Target, a NUDIX hydrolase from Bacteroidales: MSQRETFDYCPRCGADRLEAHGIKAQHCQRCGFTYYHNPSAAVALLVRDLRGRLLVATRGKEPAKGTLDLPGGFVDKGETGEEAAQRELYEESGLRLPTEQFVYAFSLPNSYLYSDFLVPTLDLFYIVQLPSEMPTVRAMDDVAQLSWLTPAEIDPSRFGLISIRQGIARYLSSLAD

Starting design, a 70-residue minibinder: NEEIEKLRRMIRSSIQFILETGNDSKPAKMGNPSSAEIAAYFEQLSDDEGVRRAARRARRLLARLERLEQ

Computed backbone of the complex, before any changes:
């Protein structure tokens, strides 16, 4: 592992006897615990209205408070990416859509920083095309505000999280009219 | 101060494991929660005994650290 968050003490037994085990794991010499530093799966949602406006969130809390974000979150155990996308969209906006409307677009690697911890993720981006213009949404959970950006207003630099900014740039490149 | 540094590193290892293994994005959405808030959340709500055990350990270490820093 060329650069990674590593444990100084075994999370199972507390010993300071961890050693590298291959390129992405640590092994405890005292209790035999082996841990692989794999990324968590996460979804990010590119929700478009009838006219191509993009649903965005203003982050109400750190990290990157006040910057734009996309609806999303971690994939729970037992969920498909589409099910996680459906659940996260409902939890954050009140929109209920069948899983068939969540279309996988691309993925990006990420290290999500909060509370001074880096958590590695694989961010799965889904596109959702709504049949109506700016349907009613309710900002819920930790979202300070939801709004609709016109295509001209979509600027990657307004997005504070690096993976989301990269995802927006990639999305804009894919819009080959 | 050496004991304090050791406690901080032990706590950090436990919390990092909890966040990577707990598979729950709620703490990432709580506004930079403290290590105490993270540990309490996962101790109560994780369905993984290893994660709950690490959370209990982190809470005990945090209590110890607080006494030493007062």
């Amino acid at each position: 592992m060329s650069q990674r968050e590593t444990f100084d003490y075994c999370p199972r037994c507390g010993a300071d006897r961890l050693e590298a085990h291959g390129i992405k794991a640590q092994h405890c010499q005292r209790c035999g615990f082996t841990y692989y530093h794999n990324p968590s799966a996460a979804v990010a949602l590119l929700v478009r209205d009838l006219r191509g406006r993009l649903l965005v969130a203003t982050r109400g809390k750190e990290p990157a408070k006040g910057t734009l974000d996309l609806p999303g979150g971690f994939v729970d155990k037992g969920e498909t990416g589409e099910e996680a996308a459906q659940r996260e969209l409902y939890e954050e906006s009140g929109l209920r859509l069948p899983t068939e409307q969540f279309v996988y677009a691309f993925s990006l690697p990420n290290s999500y920083l909060y509370s001074d911890f880096l958590v590695p993720t694989l961010d799965l981006f889904y596109i959702v095309q709504l049949p109506s213009e700016m349907p009613t949404v309710r900002a819920m959970d930790d979202v300070a505000q939801l709004s609709w950006l016109t295509p001209a207003e979509i600027d990657p630099s307004r997005f504070g999280l690096i993976s989301i900014r990269q995802g927006i740039a990639r999305y804009l490149s894919s819009l080959a009219d | 101060n050496e004991e304090i540094e050791k406690l901080r590193r032990m706590i950090r290892s436990s919390i990092q494991f909890i966040l990577e293994t707990g598979n729950d994005s709620k703490p990432a959405k709580m506004g930079n929660p403290s290590s105490a808030e993270i540990a309490a959340y996962f101790e109560q709500l994780s369905d993984d005994e290893g994660v709950r055990r690490a959370a209990r350990r982190a809470r005990r270490l945090l209590a110890r650290l607080e006494r030493l820093e007062q």

The binder's first helix lay across a largely aromatic target surface, running from F7, Y9, F33 and Y35 to Y114, F117 and V119. The loop after that helix passed the target's F74 and reached an acidic cluster that included E88, E92 and D141. All structures and binding effects described here were computed, and only experiments could confirm them. Each mutant was compared with the baseline, meaning the best design up to that point.

## Mutant 1: position 19

The swap was L to K at position 19, in the first helix, where the leucine had nestled against target Y114, F117 and V119. This was predicted to impair binding severely, and the starting design remained the baseline. The lysine hydrogen-bonded to the backbone of target Y114 but lost V119, while binder R12 and Q16 lost polar contacts. Placing a charge among hydrophobic side chains probably cost more than the new bond returned.

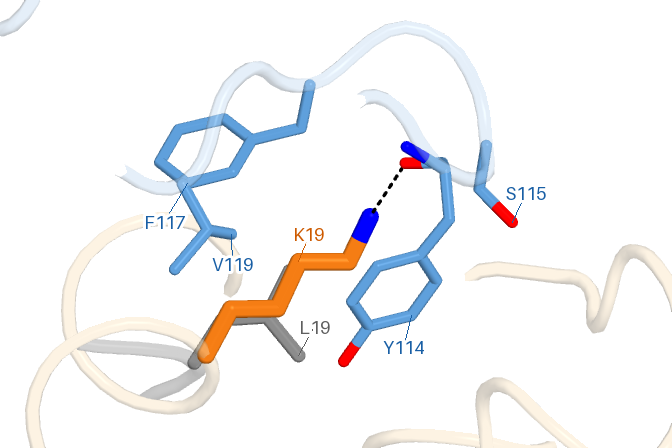
L to K at position 19 beside target Y114, F117 and V119, with the old side chain gray, the new one orange and target residues blue. Only one of the repeated predictions is pictured each time, with dashes for its possible hydrogen bonds; the text follows the consensus of the predictions, so the two can differ.

## Mutant 2: positions 10 and 27

M to Q at position 10 was paired with P to A at position 27. The methionine had rested on target Y9, and the loop proline had grazed target Y114. The pair was expected to help and became the baseline. Q10 kept the same partner, A27 hydrogen-bonded through its backbone to target Y114, and binder S25 gained bonds to target D76. Alanine has a backbone NH that proline lacks, which may explain the gain, though neither swap was tested alone.

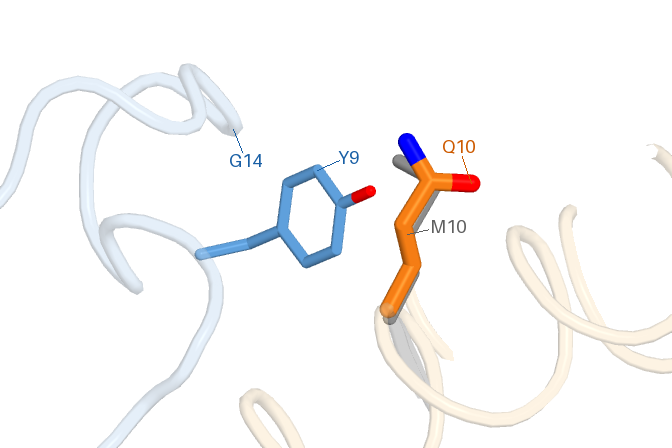
M to Q at position 10, near target Y9 and G14.

## Mutant 3: positions 20 and 28

This mutant combined E to K at position 20 with A to V at position 28. The glutamate had hydrogen-bonded to target Y35 and H37, and the alanine had touched target F74. It was a poorer predicted binder and was dropped. K20 kept the bond to H37 but traded the one to Y35 for the target's E5 backbone, and V28 added target Y114. Binder Q16 and L19 both lost contacts, suggesting a less well seated helix.

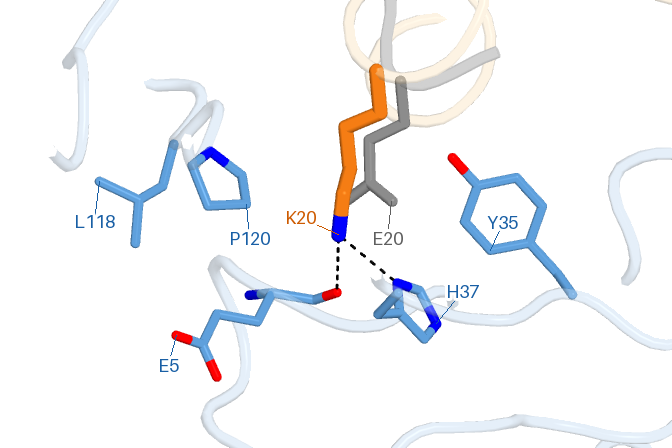
E to K at position 20, among target E5, Y35, H37 and P120.

## Mutant 4: positions 9, 19, 23 and 27

The swaps were R to V at position 9, L to F at 19, N to A at 23 and A to T at 27. On the target, the old residues had met D8 and Y9, the patch around F117, F74, and Y114, respectively. The set was expected to hurt badly and was discarded. Each replacement kept its partners, so those contacts explain little, although binder K29 lost its salt bridge to target E92 and binder N32 let go of target S115.

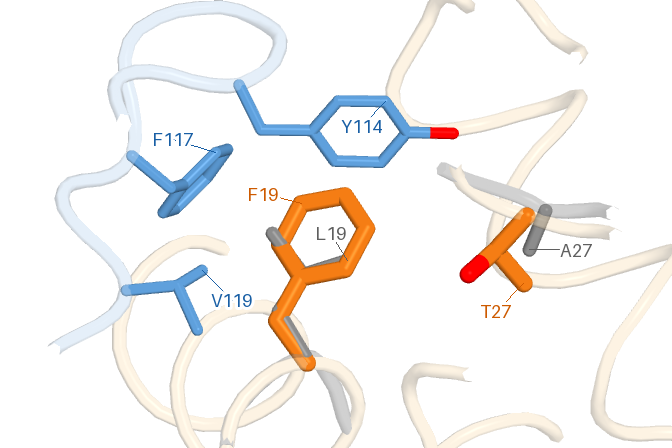
L to F at position 19 and A to T at position 27, with target Y114, F117 and V119.

## Mutant 5: positions 9 and 12

R to N at position 9 came with R to E at position 12. R9 had lain against target D8 and Y9, while R12 had touched target F117 and bonded to the D116 backbone. The result was a far poorer predicted binder, so the baseline stood. Both new residues engaged target R4, but the bond to D116 disappeared. Making the helix more negative beside these target aspartates may have been unfavorable.

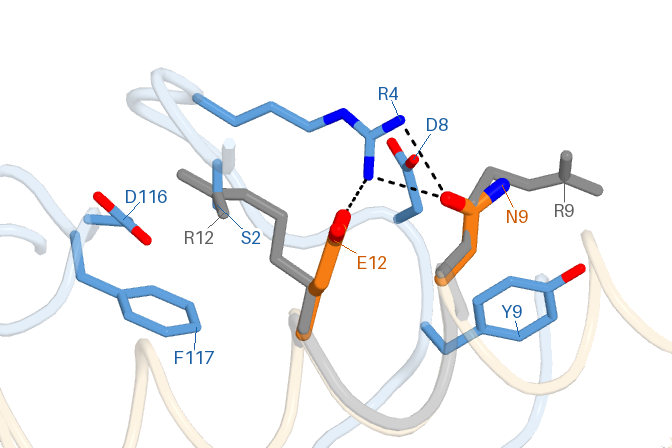
R to N at position 9 and R to E at position 12, near target R4, D8, D116 and F117.

## Mutant 6: positions 27 and 31

The loop received A to D at position 27 and G to Y at position 31. The alanine's backbone had bonded to target Y114, and the glycine had only brushed target K61 and E62. These swaps were predicted to impair binding and were not kept. D27 preserved the bond and Y31 leaned on target K61 and E62, but binder K29 lost its salt bridges to target E88 and E92. That loss plausibly outweighed the added packing.

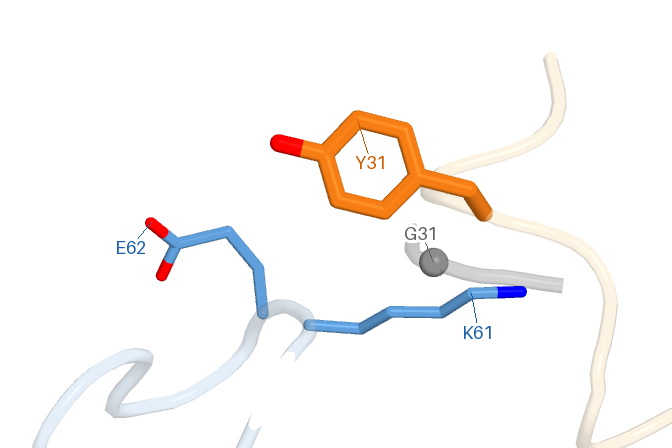
G to Y at position 31, beside target K61 and E62.

## Mutant 7: positions 10, 17, 20 and 27

This mutant carried Q to E at position 10, F to P at 17, E to D at 20 and A to S at 27. F17 had sat among target F7, P11, F33 and Y35, and the others had contacted target Y9, Y35, H37 and Y114 between them. It was a much poorer predicted binder and was rejected. Its placement on the target was too uncertain to assign contacts. Proline is a reasonable suspect, since it removes the aromatic ring and tends to break helices.

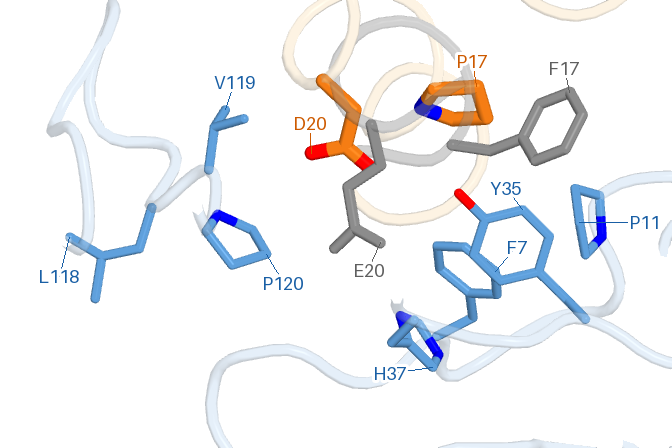
F to P at position 17 and E to D at position 20, overlaid on the baseline's pose near target F7, P11, Y35 and H37.

## Mutant 8: positions 9, 14, 24 and 35

The swaps were R to K at position 9, S to L at 14, D to N at 24 and S to M at 35. R9 had touched target D8 and Y9, and S14 had no consistent partner. D24 had skimmed target F74 and D76, as S35 had target F117. Together they were predicted to improve binding and formed the new baseline. L14 reached target P11 and M35 settled on target F117, while K9 and N24 kept their predecessors' neighbors. Extra hydrophobic contact probably contributed, as might removing a negative charge near target D76.

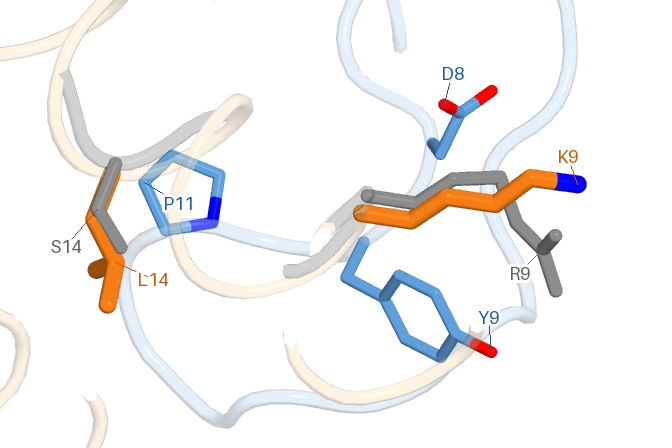
R to K at position 9 and S to L at position 14, with target D8, Y9 and P11.

## Mutant 9: positions 12, 17, 19 and 29

Here R to L at position 12 joined F to M at 17, L to V at 19 and K to M at 29. The first three had covered the target's aromatic surface, and K29 had formed salt bridges with target E88, E92 and D141. The combination was expected to hurt greatly and was set aside. M17 kept its partners, but L12 lacked the bond to target D116, V19 hardly reached the target, and M29 made no salt bridges. Packing and charge pairing probably both suffered.

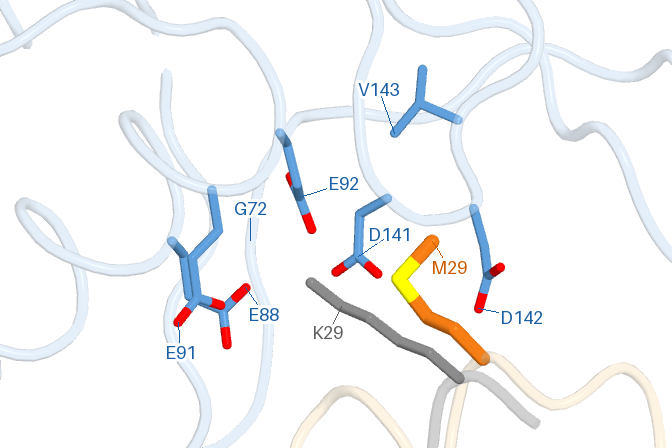
K to M at position 29, facing target E88, E92, D141 and D142.

## Mutant 10: positions 6, 20, 24 and 47

The swaps were K to E at position 6, E to R at 20, N to L at 24 and D to N at 47. K6 had touched target Y9, E20 had bonded to target H37, N24 had grazed target F74, and D47 had paired with target K77. Binding was predicted to be impaired, leaving the baseline unchanged. R20 formed a web of hydrogen bonds and L24 reached target F74, Y114 and V119, but the K77 salt bridge vanished, as did binder R12's bond to target D116. The new contacts apparently did not offset the costs.

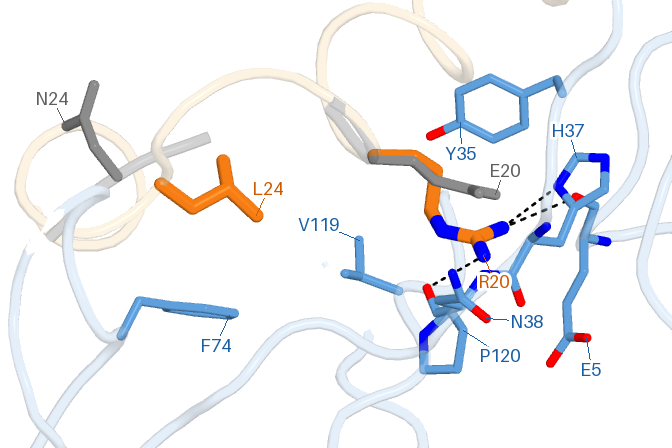
E to R at position 20 and N to L at position 24, near target Y35, H37, F74 and V119.

## Mutant 11: positions 10, 13, 29 and 33

This mutant combined Q to E at position 10, S to T at 13, K to E at 29 and P to D at 33. Their respective target partners had been Y9, the backbone of D8 and Y9, the acidic cluster, and Y114 and S115. It was a far poorer predicted binder and was dropped. T13 lacked the serine's hydrogen bonds, D33 no longer touched target Y114, and E29 sat near target E91 and D141. Repulsion there likely added to the other losses.

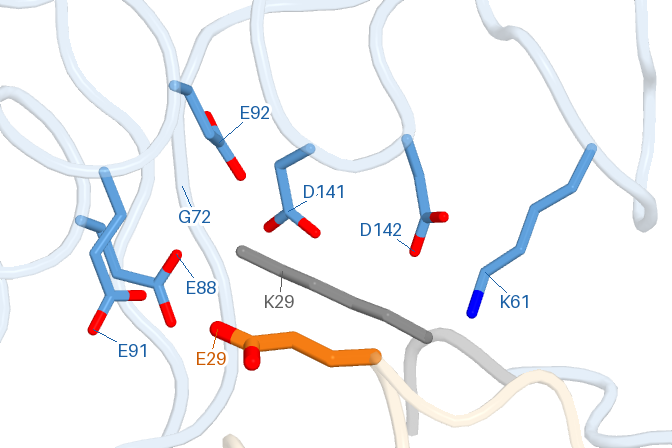
K to E at position 29, facing target E88, E91, E92 and D141.

## Mutant 12: position 28

A to V at position 28 was now tried alone, where the alanine had touched target F74. Predicted binding was essentially unchanged, and alanine stayed. Valine met the same ring, so its extra bulk seemed to add little. This also suggested that the lysine at position 20 had been the main liability in mutant 3, although the baselines differed.

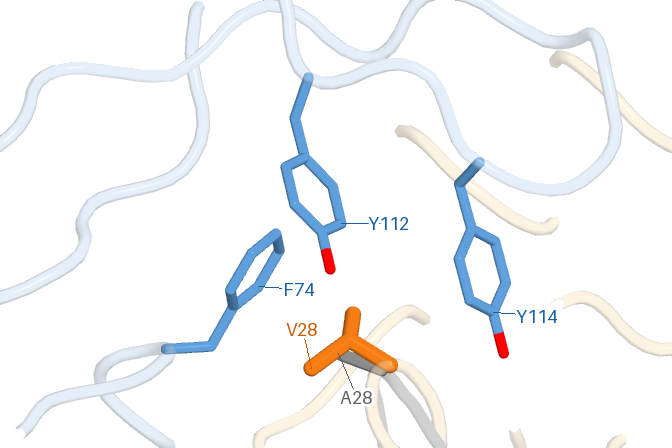
A to V at position 28, near target F74, Y112 and Y114.

## Mutant 13: position 23

The swap was N to L at position 23, just past the first helix, where the asparagine had rested against target F74. It was expected to help and was carried into the baseline. Leucine kept that contact and extended to target Y114 and V119. A nonpolar side chain probably suited this hydrophobic patch better than an amide, which is costly to bury without hydrogen-bond partners.

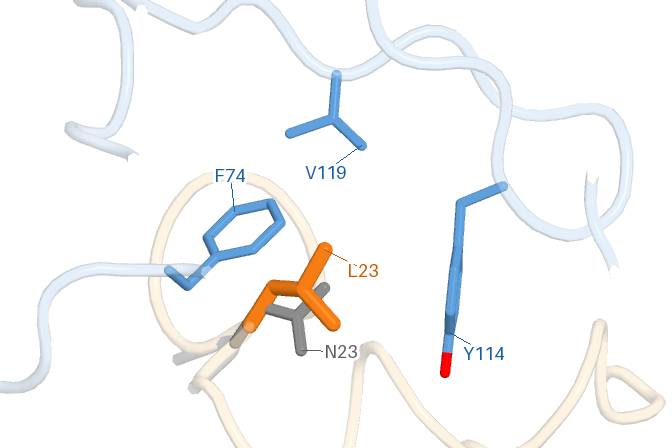
N to L at position 23, among target F74, Y114 and V119.

## Mutant 14: position 20

E to P at position 20 replaced a residue that had lain against target Y35, H37 and P120 and bonded to the histidine. The swap was predicted to impair binding and was not adopted. Proline made only a backbone bond to target S40, and binder R12 and Q16 lost their bonds to the target backbone. It likely disturbed the helix as well as removing useful contacts.

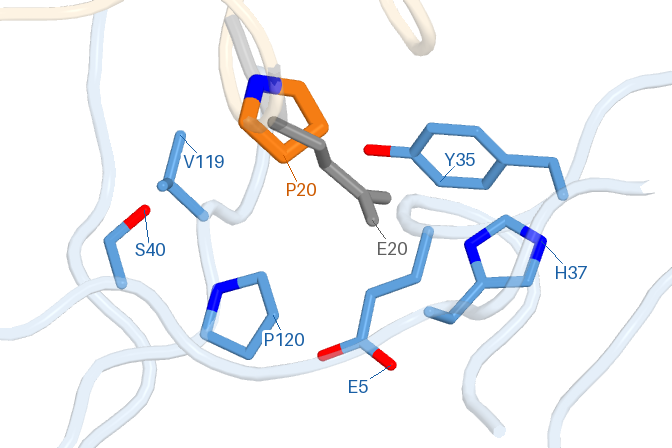
E to P at position 20, near target Y35, H37, S40 and P120.

## Mutant 15: position 10

Q to N at position 10 shortened a side chain that had leaned on target Y9. It was expected to make little difference, so glutamine remained. Asparagine still reached the tyrosine, although binder K6 no longer did, suggesting that either amide fit here.

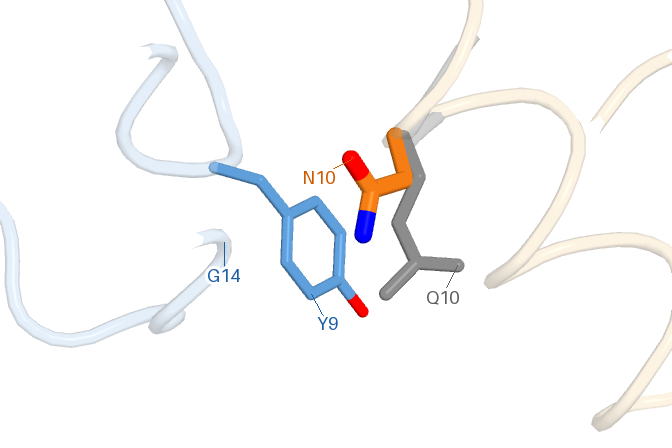
Q to N at position 10, near target Y9 and G14.

## What the predictions favored

The best design overall was mutant 13: NEEIEKLRKQIRSLIQFILETGLNSKAAKMGNPSMAEIAAYFEQLSDDEGVRRAARRARRLLARLERLEQ

It carried K9, Q10, L14, L23, N24, A27 and M35 in place of the starting residues. Its interface was modelled with confidence, and it was a far better predicted binder than the starting design.

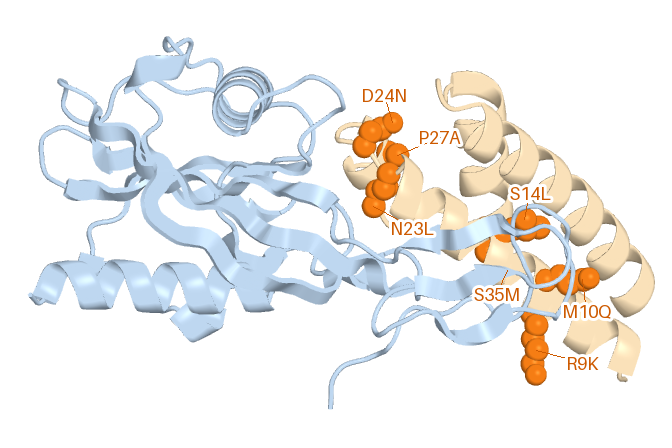
The final complex, with the target pale blue, the binder pale orange and side chains that differ from the start as orange spheres.

The predictions favored a helix with a hydrophobic face: an aromatic residue at binder position 17 among target F7, F33 and Y35, and leucine at position 19 against target Y114, F117 and V119. They also favored widening that contact with nonpolar side chains at positions 14, 23 and 35, though only leucine at 23 was shown to help on its own. Around this core, the preferred designs kept hydrogen bonds from binder R12, S13, Q16, E20 and the A27 backbone, with a positive K29 in the target's acidic cluster. Binder positions 10 and 28 tolerated conservative swaps.

The predictions disfavored lysine at position 19 and proline at 20. With less certainty, because these swaps came in groups, they also argued against proline at 17, resizing L19, an acid at 12, a basic residue at 20, and neutralizing or reversing the charge at 29.